# Designing a minibinder for holo-[acyl-carrier-protein] synthase

The target was holo-[acyl-carrier-protein] synthase from Candidatus Caldatribacterium.

Target sequence: MSDGGAFVGVDVVEIARVARVLSLFGERFLRRLFSPEELAYYQGKGTRRWQEGVAALFASKEAVKKLFLQRGRSLGFRDITILHTSTGEPRVFVAQGDKVFRRISLSFSHSRDVVVAVAVGVVGGGKGSD

Starting binder: DVFDRLEAEDFEALSDDEFEDALDTLERIQGRDPERAKRLIRRLARAAARKYDEKDPEKQRALVQLVEEGLKSNPGEGLNPLSILRALVPPN

Folding the sequences together gives this model.
């Protein structure tokens, strides 16, 4: 047996900074970072919820990027997809991520002013299984 | 050595793929020399403004300001300047 280990990426995003980006560059800037399906989950719930949702997506993708960087893999935002289950839990999908981590888990939460996101990746159980 | 290569680059002259490669490389190595990395990120921001917003001086200035603010933030706080810059590179 070898220790596969667990790796962690964390990010914090100020919701007001997201609002500023939206004001300066509009939603077209965000479409380069996020898919329509990711954004649709947060639409129609009011401006505050929209800003919180975009901040959560941003923080989540940054946490995932930091996670993969520890394994030498640099990701773009469109390499990462954050969707939600019917009960609201976030699910993360990374293009070819299974070549780096066996499992990836994501959680995020917010206060009034910030969102924090945590991504955890577990590597395979053992080398030498060949 | 990798910093030497990046410092010698003419970022405005890079293709979209080469520009994205430079961002990826810098994101990987910035912890080795944060002050050199910050200087390179500022240069990349100016290059990105000219490459991708060349006819909009207000957006050029806003991009540079956003990157500068990100460089002054605590780690893990605010919008990551490399992620902002990467978002400007056209998808392909």
């Amino acid at each position: 047996m070898s220790d596969g280990g667990a790796f962690v990426g964390v990010d914090v995003v100020e919701i007001a900074r997201v609002a500023r980006v939206l004001s300066l560059f509009g939603e077209r800037f965000l479409r380069r970072l996020f898919s329509p399906e990711e954004l649709a989950y947060y639409q129609g719930k009011g401006t505050r919820r929209w800003q919180e949702g975009v901040a959560a997506l941003f923080a989540s993708k940054e946490a995932v990027k930091k996670l993969f960087l520890q394994r030498g893999r640099s990701l773009g935002f469109r390499d990462i997809t954050i969707l939600h289950t019917s009960t609201g839990e976030p699910r993360v999908f990374v293009a070819q991520g299974d070549k780096v981590f066996r499992r990836i888990s994501l959680s995020f939460s917010h206060s009034r002013d910030v969102v924090v996101a945590v991504a955890v990746g577990v590597v395979g159980g053992g080398k030498g299984s060949d | 050595d990798v910093f030497d290569r990046l410092e010698a680059e003419d970022f405005e002259a890079l293709s979209d793929d080469e520009f994205e490669d430079a961002l990826d490389t810098l994101e990987r190595i910035q912890g080795r020399d944060p002050e050199r990395a910050k200087r390179l990120i500022r240069r990349l921001a100016r290059a990105a403004a000219r490459k991708y917003d060349e006819k909009d001086p207000e957006k050029q200035r806003a991009l540079v300001q956003l990157v500068e603010e990100g460089l002054k933030s605590n780690p893990g706080e605010g919008l990551n300047p490399l992620s902002i810059l990467r978002a400007l590179v056209p998808p392909n």

All structures and outcomes here are model predictions, untested by experiment.

## Helix 2, helix 5 and the loop before helix 5

For D24->Q, the predicted shift in binding was negligible, and the starting design remained the running best. Binder D24, in helix 2, had only grazed target S74, and glutamine found no lasting partner. Binder S73 lost its hydrogen bond to target R17 at no evident cost.

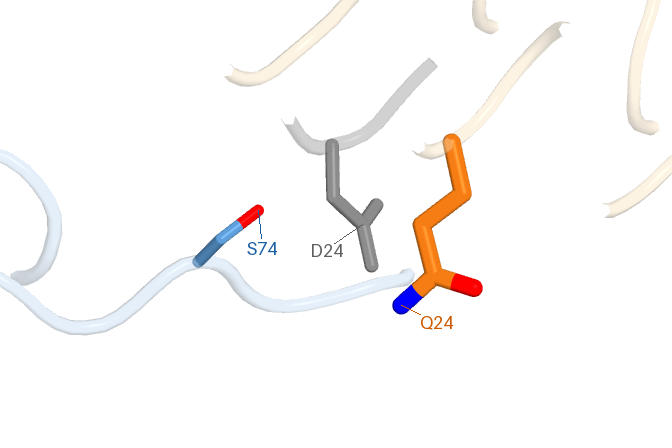
D24->Q is shown near target S74, with the old side chain gray, the new one orange and target residues blue. Here and below, any dashes link polar atoms that lie close in one sampled model; the text follows the consensus of the predictions, so the two can differ.

G76->D had little effect on predicted binding and was not kept. This binder loop residue retained its backbone hydrogen bond with target V12, and aspartate added a salt bridge to target K66. Such a bridge may barely repay the cost of stripping water from its charges.

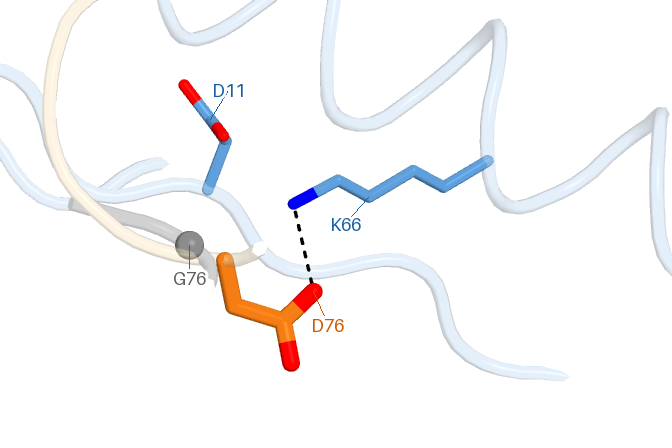
G76->D is shown with target D11 and K66.

The computed verdict on A87->S was no change, so alanine stayed. Both residues, in binder helix 5, rested against target F29 and L33. Serine was apparently small enough to fit despite its polar hydroxyl.

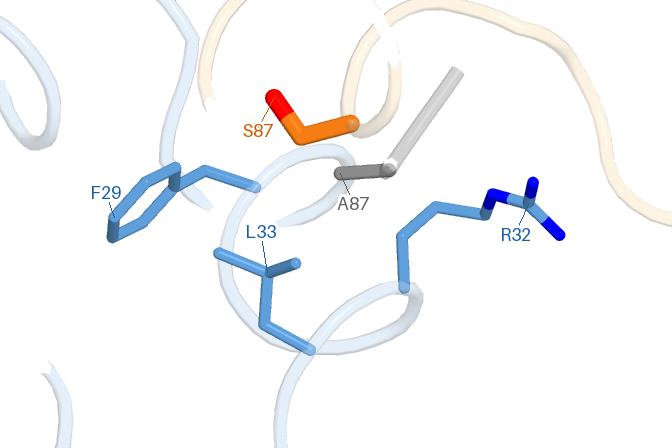
A87->S is shown with target F29, R32 and L33.

With E27->R applied, binding was expected to weaken, and the variant was dropped. In binder helix 2, glutamate had formed a salt bridge with target K65 while lying near the like-charged target E62. Arginine reversed this, pairing with E62 and approaching K65. Binder N80 lost its hydrogen bond and packing with E62, suggesting that arginine had displaced a useful partner.

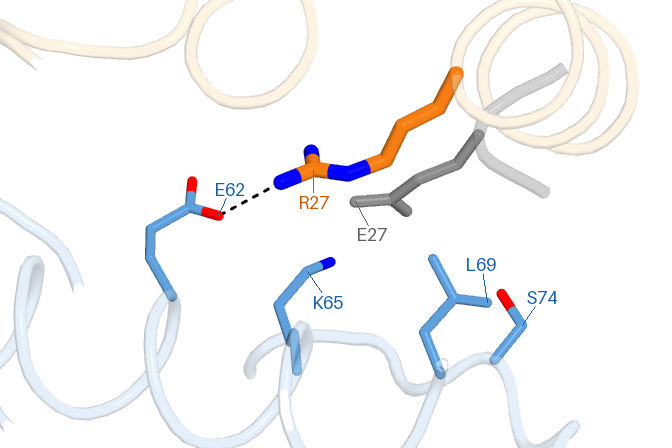
E27->R is shown with target E62, K65, L69 and S74.

When R86->V was introduced, predicted binding improved, and this variant became the running best. The arginine in binder helix 5 had placed a positive charge near target K65. Valine only brushed target R32, so relief of repulsion was the likelier source of the gain.

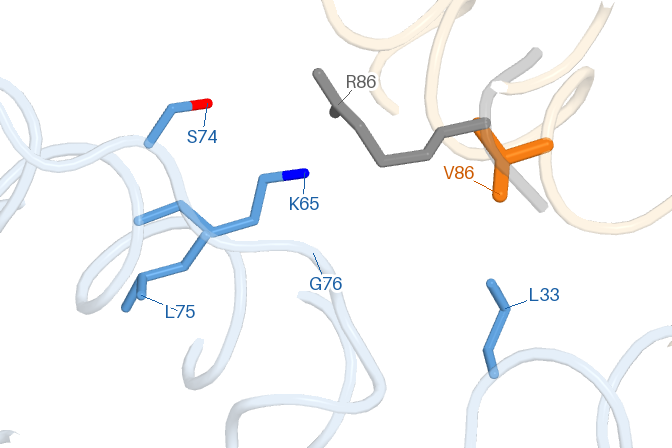
R86->V is shown with target L33, K65 and the S74 to G76 stretch.

## The binder's tail and outlying positions

For P90->I, predicted binding moved little, and proline stayed. In the binder's C-terminal tail, isoleucine turned a glancing contact with target R32 into steady packing. However, binder L79 lost contact with target V18 and V21, among other shifts that may have offset this.

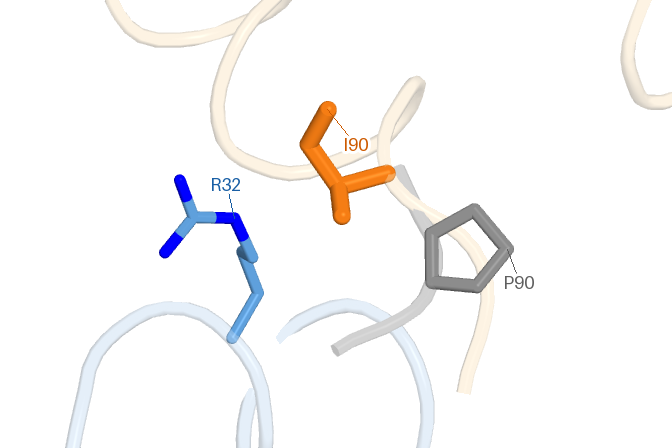
P90->I is shown with target R32.

V89->M improved predicted binding and was carried forward. This tail position had made a backbone hydrogen bond to target R32, whereas methionine lay against that residue, whose long carbon stem can suit a flexible nonpolar partner. The backbones of binder E77 and L88 gained hydrogen bonds to target R17 and R28, respectively, while some hydrophobic contacts shifted or disappeared. The benefit may therefore have come from a broader resettling.

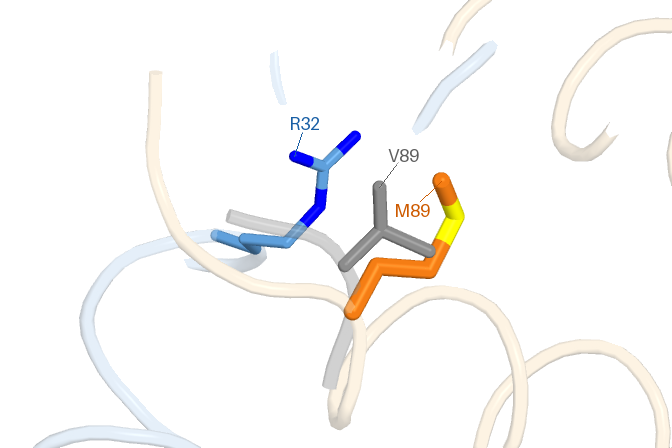
V89->M is shown with target R32.

The prediction for R28->H was no real change, and the edit was set aside. In binder helix 2, histidine leaned on target S74 just as arginine had, suggesting that this contact did not require a full positive charge.

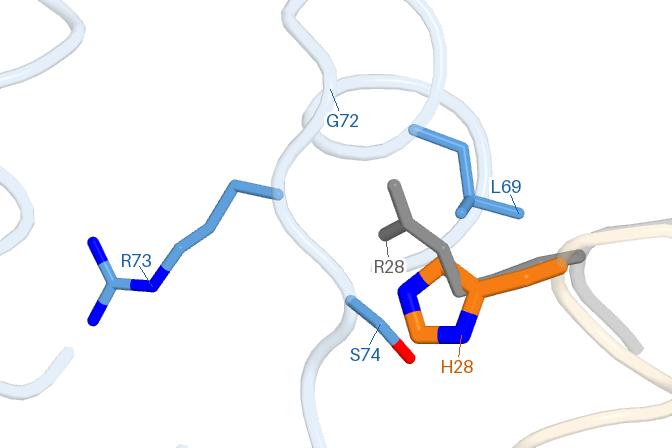
R28->H is shown with target L69, G72, R73 and S74.

With N92->H applied, binding was expected to hold steady, so asparagine stayed. The binder's terminal residue went from skimming target R32 to packing and hydrogen bonding with it. Chain ends are often mobile, which could limit the value of such contacts.

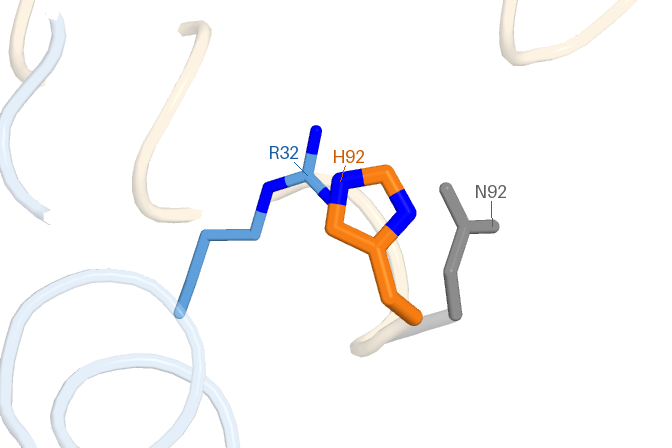
N92->H is shown with target R32.

Introducing E54->P left predicted binding essentially unchanged, and it was not retained. Neither residue in this binder loop held a lasting contact with the target. Binder E77 lost its backbone hydrogen bond to target R17 without apparent penalty.

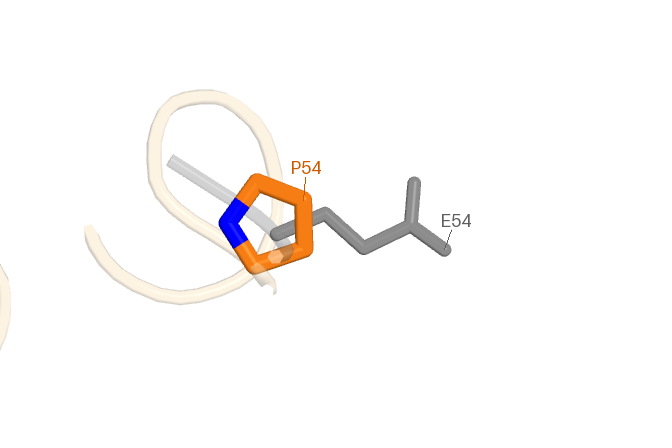
E54->P is shown with no target residue close enough to draw.

## Around target V21 and F25

For L79->V, the predicted direction was downward, and leucine was retained. Both residues, in the binder loop before helix 5, touched target R17 and F58. With valine, however, binder A62 lost target F25, binder L88 lost target F29, and binder E77 lost its hydrogen bond to target R17. The shorter, beta-branched side chain probably seated the surrounding interface less well.

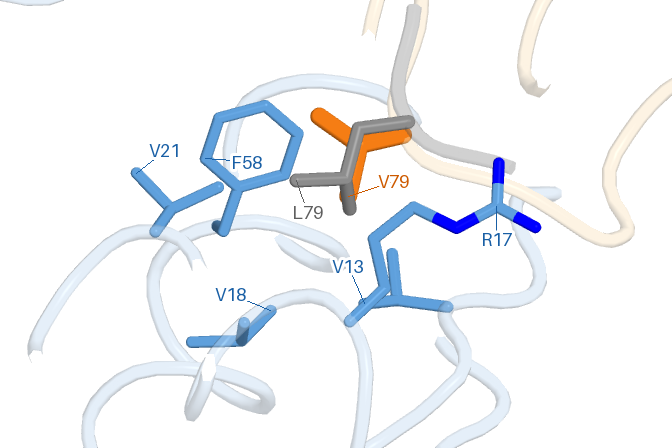
L79->V is shown with target V13, R17, V18, V21 and F58.

L66->A greatly weakened predicted binding and was rejected. Leucine in binder helix 4 had nestled against target V21, and with alanine no reliable bound arrangement emerged. The lost bulk may have supported both this hydrophobic contact and the binder's own fold.

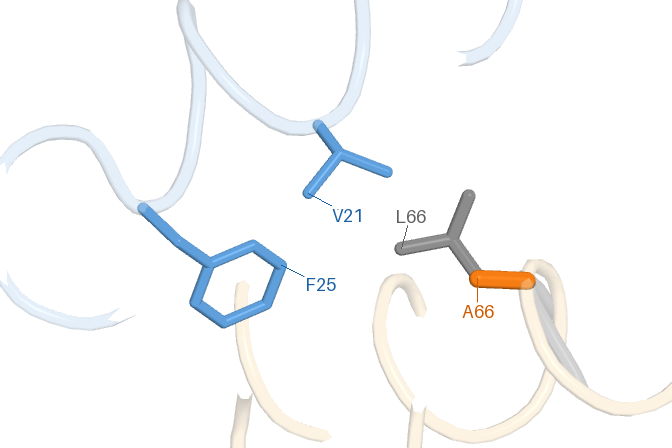
L66->A is shown with target V21 and F25.

The computed verdict on I84->L was a tie, leaving the running best as it was. Isoleucine in binder helix 5 had lightly touched target V21 and F29. Leucine settled more firmly on V21, but binder A62 lost contact with target F25, possibly an even trade.

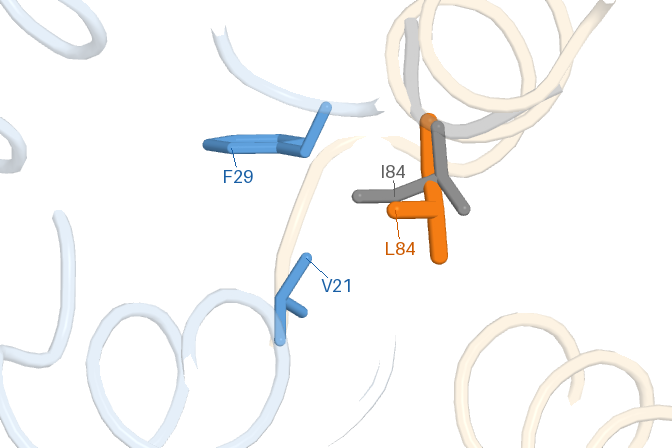
I84->L is shown with target V21 and F29.

With I29->V, I84->L and L88->V applied together, binding was expected to strengthen, and this variant became the running best. Binder position 29, in helix 2, had no stable target contact before or after. In helix 5, L84 again met target V21, while V88 gave up target F29 but kept target F25 and the backbone hydrogen bond to target R28. Binder Y52 gained a backbone hydrogen bond to that arginine, binder L79 regained target V21, and binder A62 moved from target F25 to L24. Since I84->L alone had been neutral, the gain presumably required at least one of the other edits, but none could be credited individually.

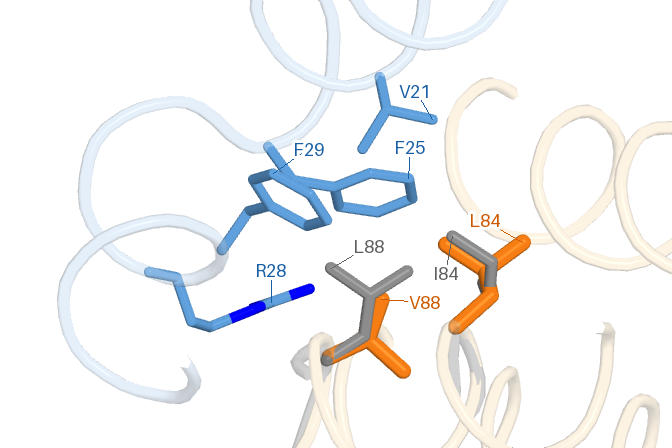
L88->V and I84->L are shown with target V21, F25, R28 and F29.

When G76->F was introduced, predicted binding stayed about level, and glycine was kept. By now this binder loop residue only skirted target V12, V13, E14 and V114. Phenylalanine lay against V12, but binder L79 lost target V21. Like aspartate earlier, it added a contact without a net benefit.

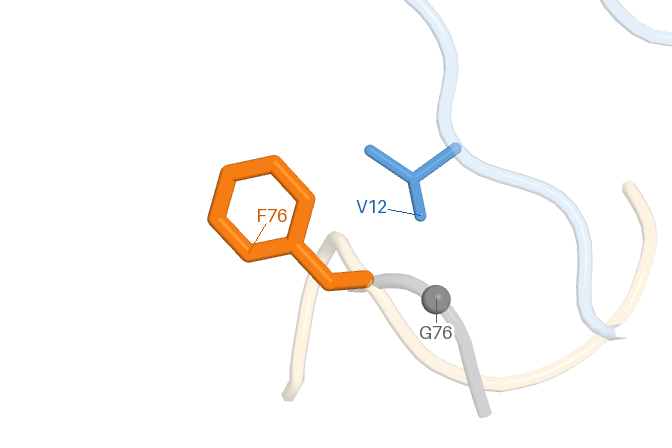
G76->F is shown with target V12.

For L84->A, predicted binding declined, and the edit was discarded. Alanine in binder helix 5 no longer reached target V21, and binder Y52 lost its backbone hydrogen bond to target R28. Given the earlier tie between isoleucine and leucine, this position seemed to need nonpolar bulk more than one exact shape.

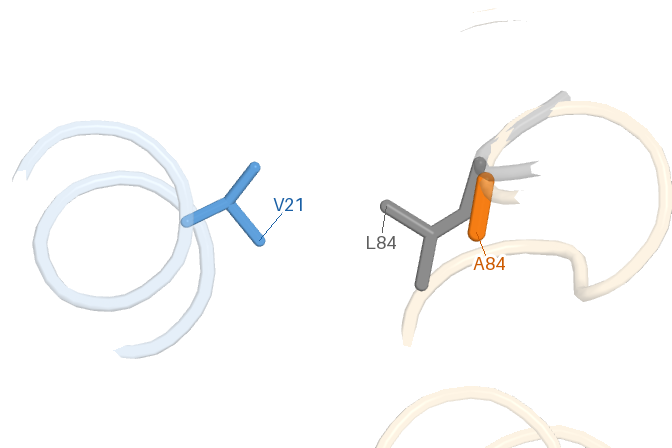
L84->A is shown with target V21.

Together, L84->M, V86->I and V88->F sharply weakened predicted binding and were rejected. All lay in binder helix 5. Methionine kept only a faint contact with target V21, which binder L79 also lost. Isoleucine preserved the backbone hydrogen bond to target R32 but lost the packing that V86 had by then acquired there. Phenylalanine retained the contacts with target F25 and R28. The larger side chains may have crowded the helix, although no single edit could be blamed.

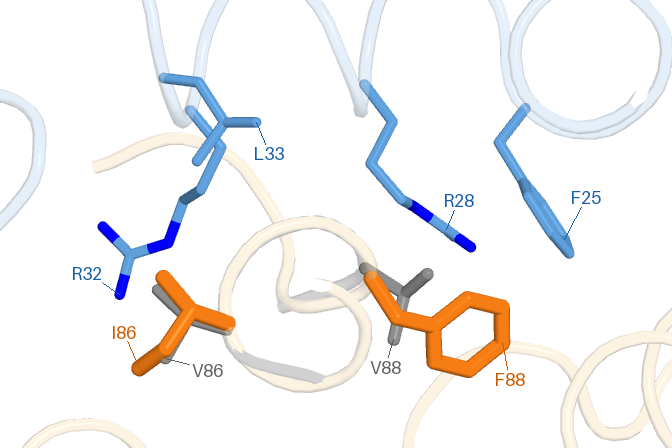
V88->F and V86->I are shown with target F25, R28, R32 and L33.

## Near target S74 and E62

The prediction for R28->M was little change, so arginine stayed in binder helix 2. Methionine rested on target S74, as arginine and histidine had, reinforcing the inference that this position tolerated varied chemistry.

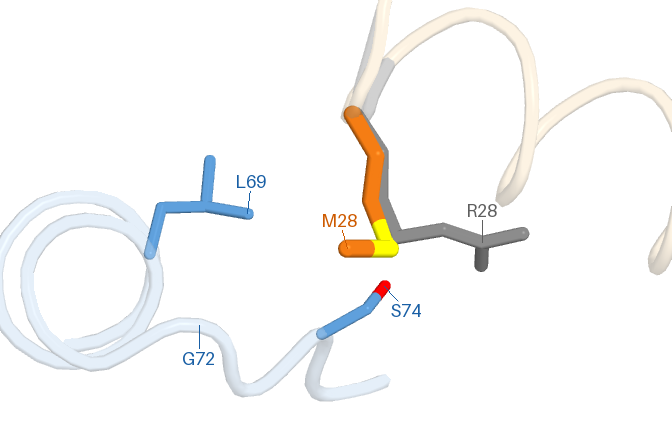
R28->M is shown with target L69, G72 and S74.

With N80->T applied, binding was expected to weaken, and asparagine was retained. In the binder loop before helix 5, N80 had hydrogen bonded and packed with target E62. Threonine only brushed E62 and target R17, probably because its hydroxyl lacked the amide's reach. New backbone hydrogen bonds, from binder L66 to target R17 and from binder G78 to target D11 and V12, did not compensate.

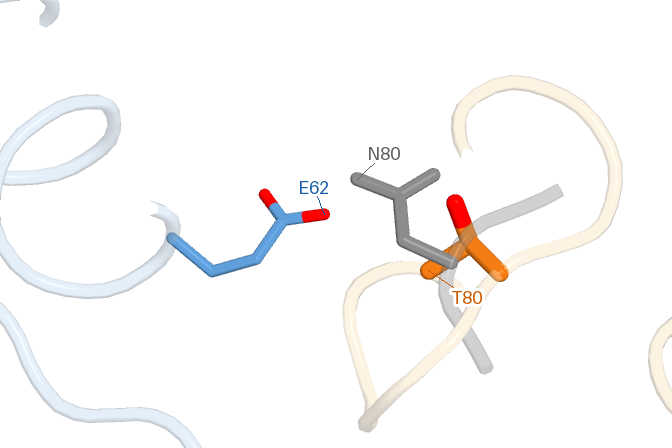
N80->T is shown with target E62.

## The complete interface

The overall best design carried I29->V, I84->L, R86->V, L88->V and V89->M. It was predicted to bind far better than the starting design, with a confidently modelled interface.

Final binder: DVFDRLEAEDFEALSDDEFEDALDTLERVQGRDPERAKRLIRRLARAAARKYDEKDPEKQRALVQLVEEGLKSNPGEGLNPLSLLVAVMPPN

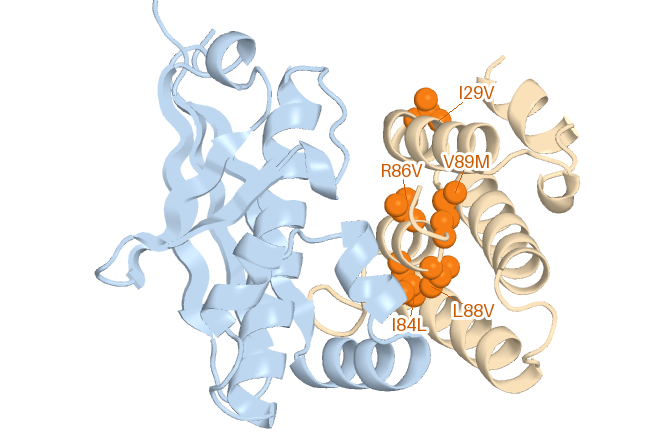
The final complex is shown with the target pale blue, the binder pale orange and side chains that differ from the start as orange spheres.

The predictions favored nonpolar coverage of target V21, F25, F29 and F58. Leucines at binder positions 66, 79 and 84 converged on V21, and shortening any of them was unfavorable, especially L66. Binder L63 and V88 covered F25, while a small residue at binder position 87 fitted against target F29 and L33. Methionine was preferred to valine at binder position 89, although it was not among the final model's steady contacts.

Around this patch, the predictions favored asparagine at binder position 80, hydrogen bonded to target E62 alongside binder S83, and glutamate at position 27, paired with target K65. Uncharged valine suited binder position 86, beside target R32. Binder E20, D53 and E69 formed salt bridges with target R32, R28 and R17, respectively, though their contributions were never isolated.

The predictions argued against arginine at binder positions 27 and 86 near target K65, against disturbing N80, and against the bulkier combination tried in helix 5. Extra contacts at binder positions 76, 90 and 92 offered little.